Substitutions in a nanobody designed against a putative tRNA adenosine deaminase-associated protein

Target, the putative tRNA adenosine deaminase-associated protein from Actinomycetota: MTYFAAVVTRSGHRWRTAEADLTGCESLADLGDIVGDTVGDVRLLLIEQDDEYAAIVRLDAGDDEPRAFLTDGHSADAYPLAAVVAEELTEIGTDDLADDEDAPPAHDSAPFGDAGIVADLGTDADGLLALCEHEGTLPVDVLFAVCEKAGCGEAFEELRG

Starting nanobody, numbered sequentially rather than by an antibody scheme: QVQLVESGGGSVQPGGSLRLSCVVSGYINVFQGLGWFRQVPGKGLEWVSGIHKRKGNTYYADSVKGRFTISQDNAKNTVYLQMNSLKPEDTAMYYCAALSYNLSSPSSVLYWGKGTQVTVSS

The two are predicted to dock like this:
């Protein structure tokens, strides 16, 4: 399966963007390590796959644990990468939930995770949720809108196209 | 988007018990935890308790440890605060809150409830 992934980091007033290879990431902590190896006070991993979902993973300098957000929680049932993003957000006893074929999916299609994840970068929780529910908005457009408010929209567009 | 509705407040005598409830509606999976804050007239907002929605870890202010218990029923999208051994100093407006990453900080609150009054007096 192919995906788009980028690390977006801020040092001072400057943003840097670079494509990221998530091969071998099996946990949210592994995704956090991808951004934790970069320089910056704000560090984001932005993911988009198949026009079905986008994800944000964040681990700022000094943070002990990453935060995460999915535009579509149902994607964690269909995409291994989305399931990795959601790992700490869905940590419950699955044995109690999936005993038969008629059991509902573990996730619904609503946004999932920390809706406040980029509130300090210009997109508060209600704004992020509104982007996700807007009919006709592609998952990558959510990432672009977030990057525009944060001040890195041009760099993100040049990388993603 | 997210609504929080508290209930279960009321008046009790010292040593009594109350159970507060908070029902969450709208986007129920867009925050990291739920918690309770309280405000005593003439004093600032005080954090009381928090619960991580998915991990289930619970946290308490020192002033309520051993007396209050936070719990959740995810099937009903409801968080509870069982308050035992109530004291007059527990009198306050109690607010349910949906929290981003710091379950004890007001600055991490994404959504507030309207509050429910608890009064402890003879």
């Amino acid at each position: 399966m192919t995906y788009f992934a980028a690390v977006v980091t801020r040092s001072g007033h400057r943003w840097r963007t670079a494509e990221a290879d998530l091969t071998g990431c099996e946990s949210l902590a592994d995704l956090g390590d991808i951004v934790g190896d970069t320089v910056g006070d704000v560090r984001l991993l932005l993911i988009e796959q198949d026009d079905e979902y986008a994800a944000i993973v964040r681990l700022d300098a000094g943070d002990d644990e990453p935060r995460a957000f999915l535009t579509d929680g149902h994607s964690a049932d269909a995409y291994p990468l989305a399931a990795v993003v959601a790992e700490e957000l869905t940590e419950i006893g699955t044995d109690d939930l999936a005993d038969d074929e008629d059991a509902p999916p573990a996730h619904d299609s609503a946004p999932f995770g920390d809706a406040g994840i980029v509130a300090d970068l210009g997109t508060d929780a209600d704004g992020l949720l509104a982007l996700c529910e807007h009919e006709g908005t592609l998952p990558v457009d959510v990432l672009f809108a977030v990057c525009e408010k944060a001040g890195c929209g041009e760099a993100f567009e040049e990388l993603r196209g | 988007q997210v609504q929080l509705v508290e209930s279960g407040g009321g008046s009790v005598q010292p040593g009594g018990s109350l159970r507060l409830s908070c029902v969450v509606s709208g986007y129920i999976n867009v925050f990291q935890g739920l918690g309770w804050f309280r405000q005593v007239p003439g004093k600032g907002l005080e954090w009381v308790s928090g619960i991580h929605k998915r991990k289930g870890n619970t946290y308490y202010a020192d002033s309520v440890k051993g007396r209050f218990t936070i719990s959740q029923d995810n099937a009903k999208n409801t968080v509870y605060l069982q308050m035992n051994s109530l004291k007059p100093e527990d009198t306050a407006m109690y607010y349910c809150a949906a929290l981003s990453y710091n379950l004890s900080s007001p600055s991490s609150v994404l959504y507030w409830g309207k509050g429910t009054q608890v009064t402890v007096s003879s």

Every structure and binding outcome described here is computed, not measured.

Round 1. The double substitution F31L/Y101E ranks far worse than the starting design, which remains the baseline. In the baseline, F31 of CDR1 forms a backbone hydrogen bond with target G113, and Y101 of CDR3 rests against target R67. Glutamate might seem a natural partner for arginine, but the variant has no reliable predicted binding mode, and neither change can be blamed separately.

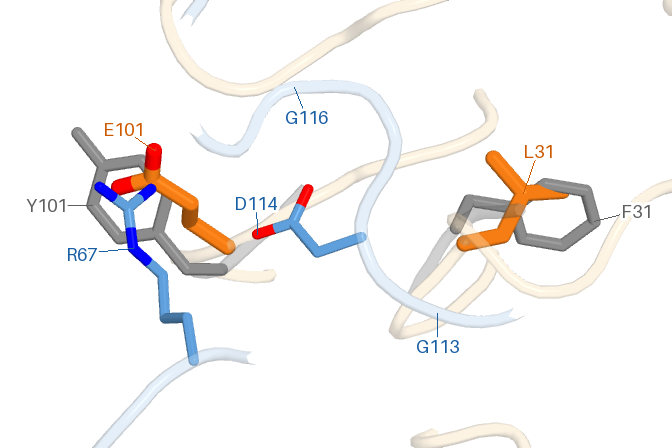
Y101E and F31L are overlaid on the earlier pose near target R67, G113 and D114, with old side chains gray, new ones orange and target residues blue. Here and below, any dashes link polar atoms that lie close in one sampled model; a bond that most other predictions lack is treated as absent in the text.

Round 2. Y27L/S100N/Y101G greatly reduces predicted binding. In the baseline, Y27 of CDR1 lies against target A110, P111, L129 and E133 and hydrogen-bonds to E133, while S100 of CDR3 hydrogen-bonds to target D114. The variant gives up two aromatic rings and enlarges the serine. Any of these changes could explain why it cannot be placed with confidence.

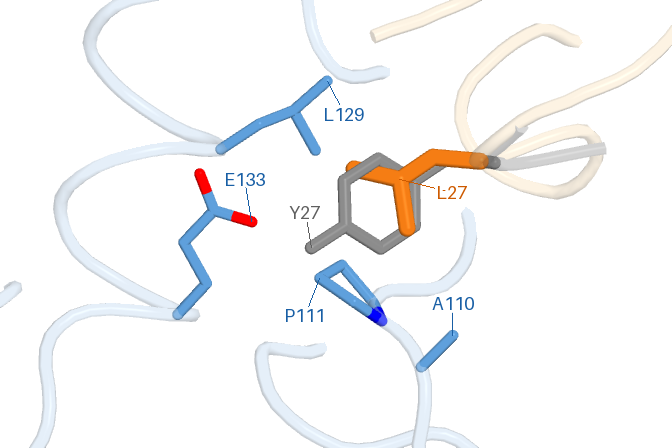
Y27L is overlaid on the earlier pose beside target A110, P111, L129 and E133.

Round 3. With Y111H alone, predicted affinity falls sharply. Y111, in CDR3, both leans on and hydrogen-bonds to D126 in a target helix. Histidine is also aromatic and can donate a hydrogen bond, but it is shorter and more polar. No dependable complex emerges, suggesting that the position needs the reach or surface of a larger ring.

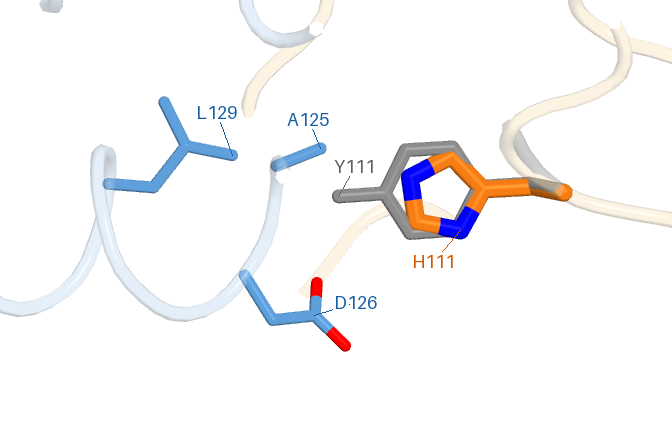
Y111H is overlaid on the earlier pose beside target A125, D126 and L129.

Round 4. S100D is predicted to destabilize the complex severely, and the nanobody's placement becomes uncertain. The serine hydroxyl can donate a hydrogen bond to target D114, whereas an ionized aspartate cannot. The substitution probably replaces that bond with repulsion between two negative charges.

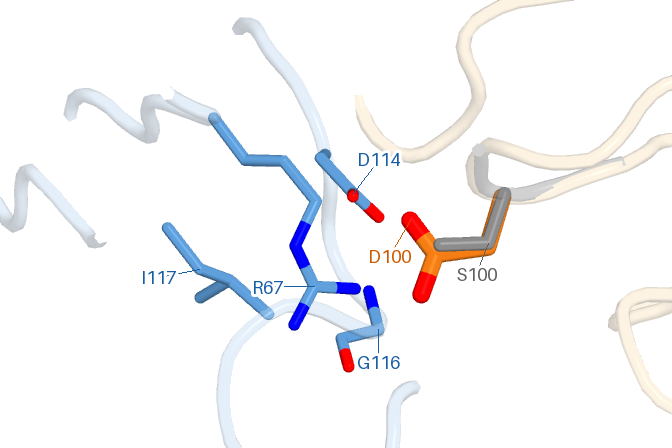
S100D is overlaid on the earlier pose among target R67, D114, G116 and I117.

Round 5. Q32N leaves predicted binding essentially unchanged and is not adopted. Q32, in CDR1, sits against target D114, and asparagine, shorter by a methylene group, only grazes it. Weakening this contact costs little, so the glutamine appears to contribute little.

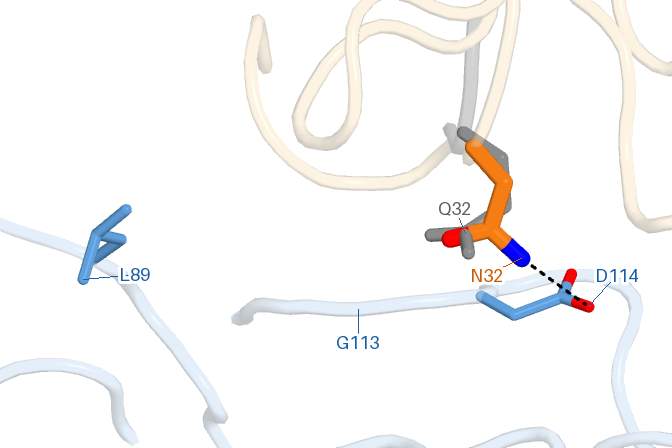
Q32N is shown with target L89, G113 and D114.

Round 6. S100G ranks worse than the baseline. Glycine has no hydroxyl, so the hydrogen bond to target D114 disappears and only a faint contact remains. The penalty is milder than for aspartate, which fits the idea that losing this bond is costly and adding a like charge is costlier still.

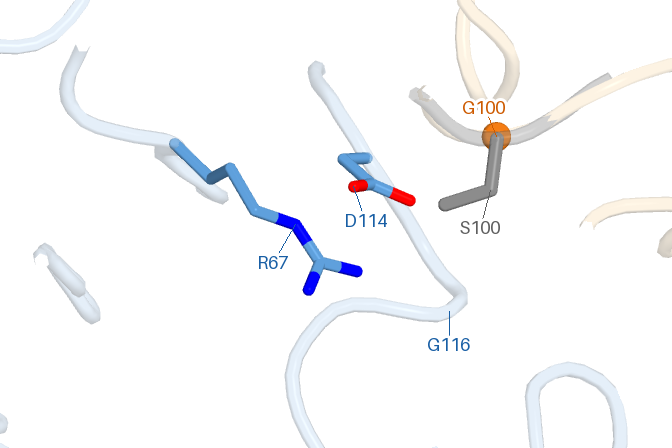
S100G is shown with target R67, D114 and G116.

Round 7. F31Y/Y101P is expected to hurt binding badly, and its modelled arrangement is too uncertain to interpret. Tyrosine adds a hydroxyl to a residue whose backbone bonds to target G113. Proline removes the ring that lay against target R67 and restricts the CDR3 backbone. Proline looks the more disruptive change, but the pair does not establish that.

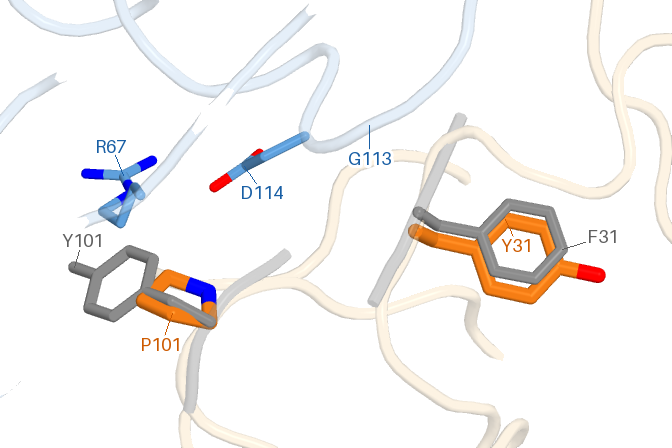
Y101P and F31Y are shown with target R67, G113 and D114.

Round 8. Predicted affinity drops steeply with Y27H/S100E, which yields no trustworthy model. Histidine offers less nonpolar surface than tyrosine to target P111 and L129. Glutamate would put a negative charge near target D114, as aspartate did in round 4. That precedent makes S100E a suspect without clearing Y27H.

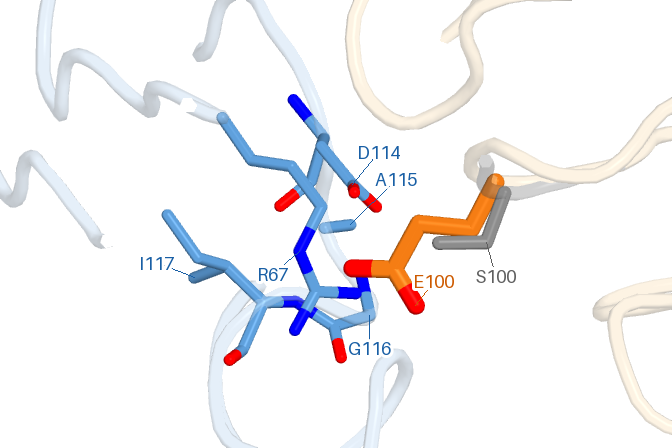
S100E is overlaid on the earlier pose near target R67, D114, A115 and G116.

Round 9. N29L/L110G ranks far below the baseline, with no convincing binding mode. N29, in CDR1, normally touches target F112 and makes a backbone hydrogen bond with G113. L110, in CDR3, covers target G116 and A125. Glycine would leave that surface bare, and leucine at 29 might disturb the fit between the loops, but the effects cannot be separated.

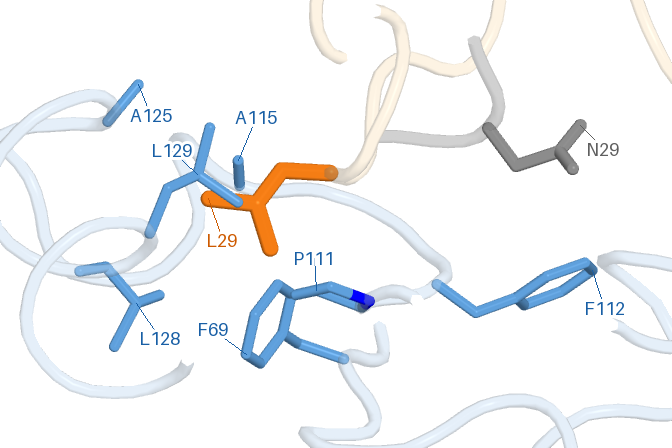
N29L is overlaid on the earlier pose near target F69, P111, F112 and A115.

Round 10. R54K/S100K is predicted to weaken the complex greatly, leaving its geometry unresolved. R54, in CDR2, lies against target L89 and F112, and lysine keeps its charge but lacks its flat guanidinium group. At 100, lysine could in principle pair with target D114, yet it is much longer than serine and target R67 is nearby. Complementary charge evidently does not ensure a fit.

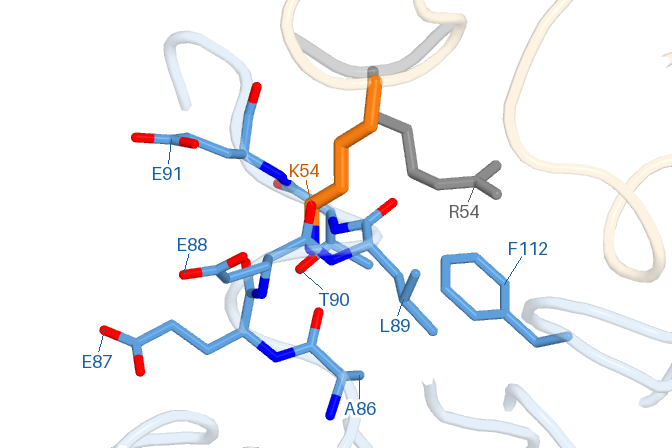
R54K is overlaid on the earlier pose near target E88, L89, E91 and F112.

Round 11. Q32V/R54F improves predicted binding and becomes the new baseline. V32 keeps the contact with target D114, F54 keeps those with L89 and F112, and the nanobody's K55 gains one with target E88. Phenylalanine plausibly suits the leucine and aromatic ring of this patch better than a charged arginine does. Neither substitution is tested alone, so the credit belongs to the pair.

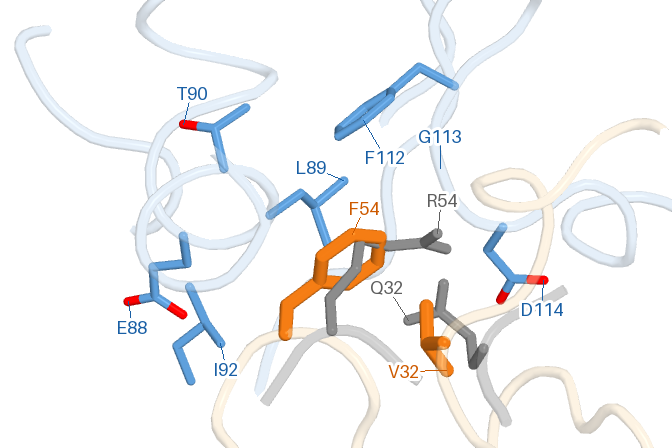
R54F and Q32V are shown with target L89, T90, F112 and D114.

Round 12. Predicted affinity falls with N29H. Like asparagine, histidine touches target F112 and keeps the backbone hydrogen bond with G113, so the contacts do not explain the loss. The bulkier ring may fit less comfortably, and N29 stays.

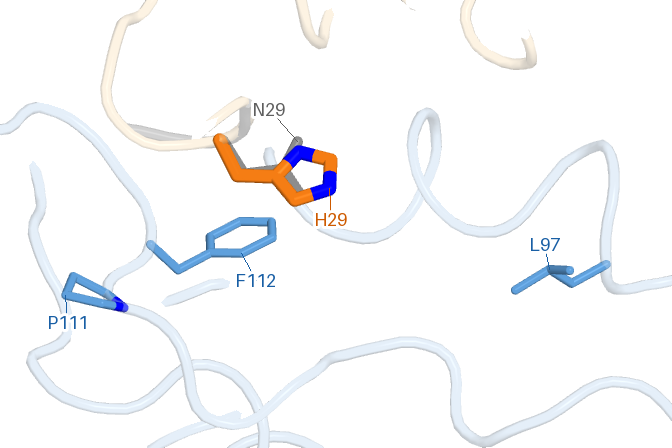
N29H is shown with target L97, P111 and F112.

Round 13. K53H ranks better and is carried into the baseline. Neither lysine nor histidine at this CDR2 position makes a persistent contact with the target, and the nanobody's K55 even loses its salt bridge to target E65. The contacts offer no reason for the gain, though an indirect effect on the shape of CDR2 is possible.

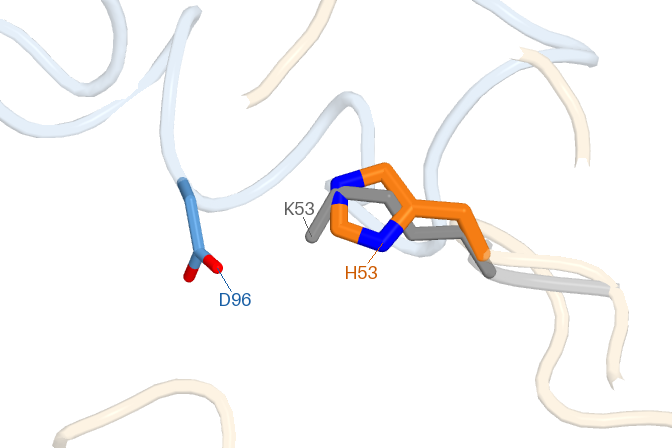
K53H is shown with target D96.

Round 14. Y27Q is expected to hurt binding. Glutamine preserves the hydrogen bond to target E133 and the contact with L129, but no longer rests against A110, P111 or E133. A new contact between the nanobody's K55 and target E91 does not compensate. The broad face of the ring seems to supply something that the hydrogen bond cannot replace.

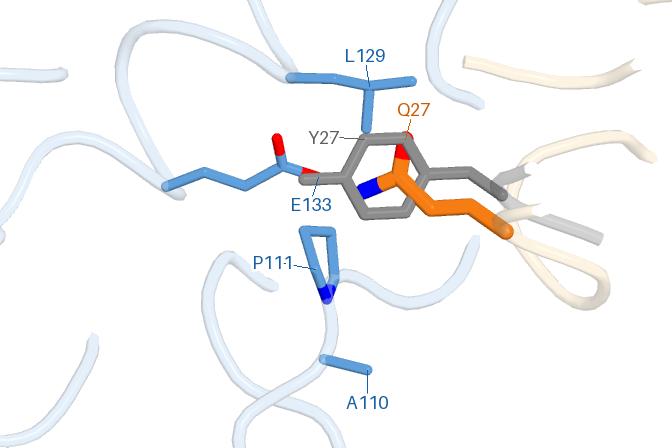
Y27Q is shown with target A110, P111, L129 and E133.

Round 15. V30L causes a large drop in predicted affinity. V30, in CDR1, nestles among target P111, A115 and L129 while its backbone hydrogen-bonds to A115. Leucine is also nonpolar, but it is longer and branches farther from the backbone. The variant finds no secure placement, probably because the site is too tight to accept it without displacing the loop.

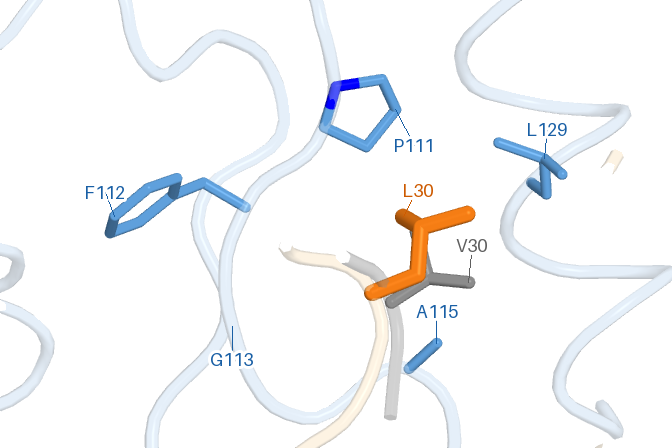
V30L is shown with target P111, F112, G113, A115 and L129.

Round 16. N29E/Y111I ranks far worse, and no credible complex is predicted. Glutamate brings extra length and charge beside target F112, while isoleucine removes both the ring and the hydroxyl that engaged target D126. Each position has already proved sensitive to a single substitution, so either change, or both, could be responsible.

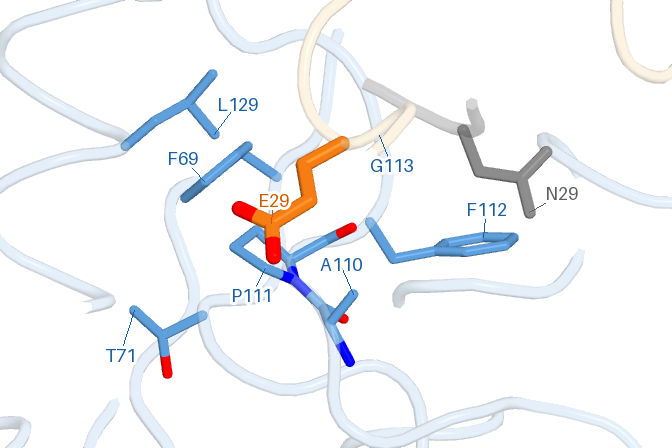
N29E is overlaid on the earlier pose near target A110, P111, F112 and G113.

Round 17. Y27F/Y101H/Y111W is predicted to stabilize the complex and becomes the baseline. F27 loses the hydrogen bond to target E133 but still covers A110, P111, L129 and E133. H101 stays against target R67 and adds a hydrogen bond to it. W111 retains a hydrogen bond to target D126, while its larger ring lies on A125 and L129 instead of D126. Elsewhere, the nanobody's V30 stops packing against target A115, and its K55 leaves target E88. The new polar bond and wider nonpolar coverage plausibly outweigh the losses, although no single substitution can be credited.

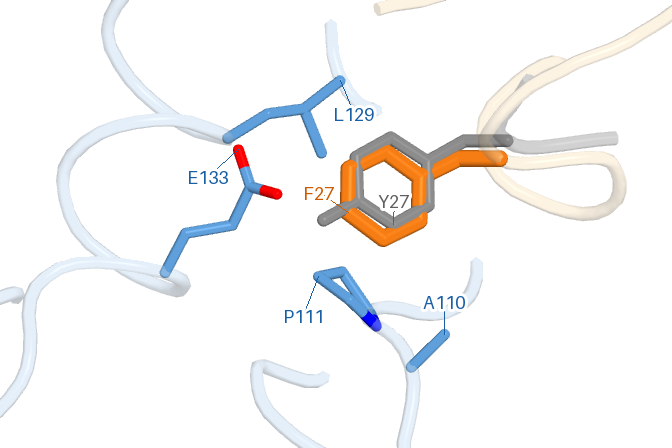
Y27F is shown with target A110, P111, L129 and E133.

Round 18. With H101L/L110I/W111Y, predicted binding is greatly reduced, and the baseline stands. L101 still touches target R67 but cannot hydrogen-bond through its side chain. I110 keeps target A125 and loses G116. Y111 bonds to target D126 and lies against it and A125, but gives up L129. Although the nanobody's V30 regains its packing with target A115, the combined losses in CDR3 probably dominate.

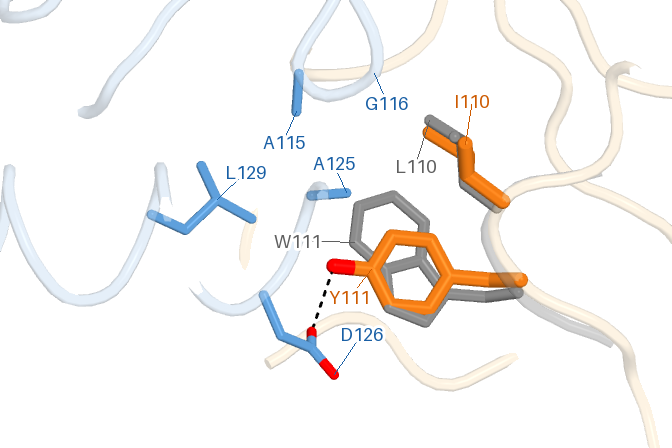
W111Y and L110I are shown with target A115, G116, A125, D126 and L129.

The best design is that of round 17. It carries Y27F/Q32V/K53H/R54F/Y101H/Y111W, ranks far better than the start and has a confidently predicted interface.

Its sequence is: QVQLVESGGGSVQPGGSLRLSCVVSGFINVFVGLGWFRQVPGKGLEWVSGIHHFKGNTYYADSVKGRFTISQDNAKNTVYLQMNSLKPEDTAMYYCAALSHNLSSPSSVLWWGKGTQVTVSS

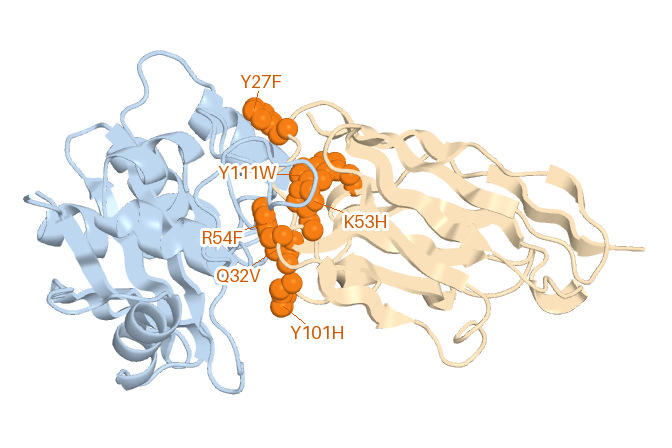
The whole final complex is shown with the target pale blue, the nanobody pale orange and the side chains that differ from the start as orange spheres.

The predictions favor a binder whose CDR1 lies closely along the target loop from A110 to A115, with backbone hydrogen bonds from N29 and F31 to target G113 and from V30 to target A115. Asparagine is preferred at 29 and compact valine at 30, while position 32 is more tolerant. Position 27 favors a six-membered aromatic ring over target P111 and L129, and its hydrogen bond to E133 appears dispensable. In CDR2, the best design sets F54 against target L89, T90, F112 and G113, and benefits from H53 for reasons that remain unclear.

In CDR3, the predictions favor a small hydroxyl side chain at 100, where serine bonds to target D114 and, in the best design, to R67 as well. They also favor a large aromatic hydrogen-bond donor at 111, facing the target helix that carries A125, D126 and L129. H101 against target R67 and L110 over target G116 and A125 complete the interface, though their support comes only from combined substitutions. The changes to avoid are negative charge or loss of the hydroxyl at 100, extra bulk at 29 or 30, loss of the ring at 27, and a smaller ring at 111.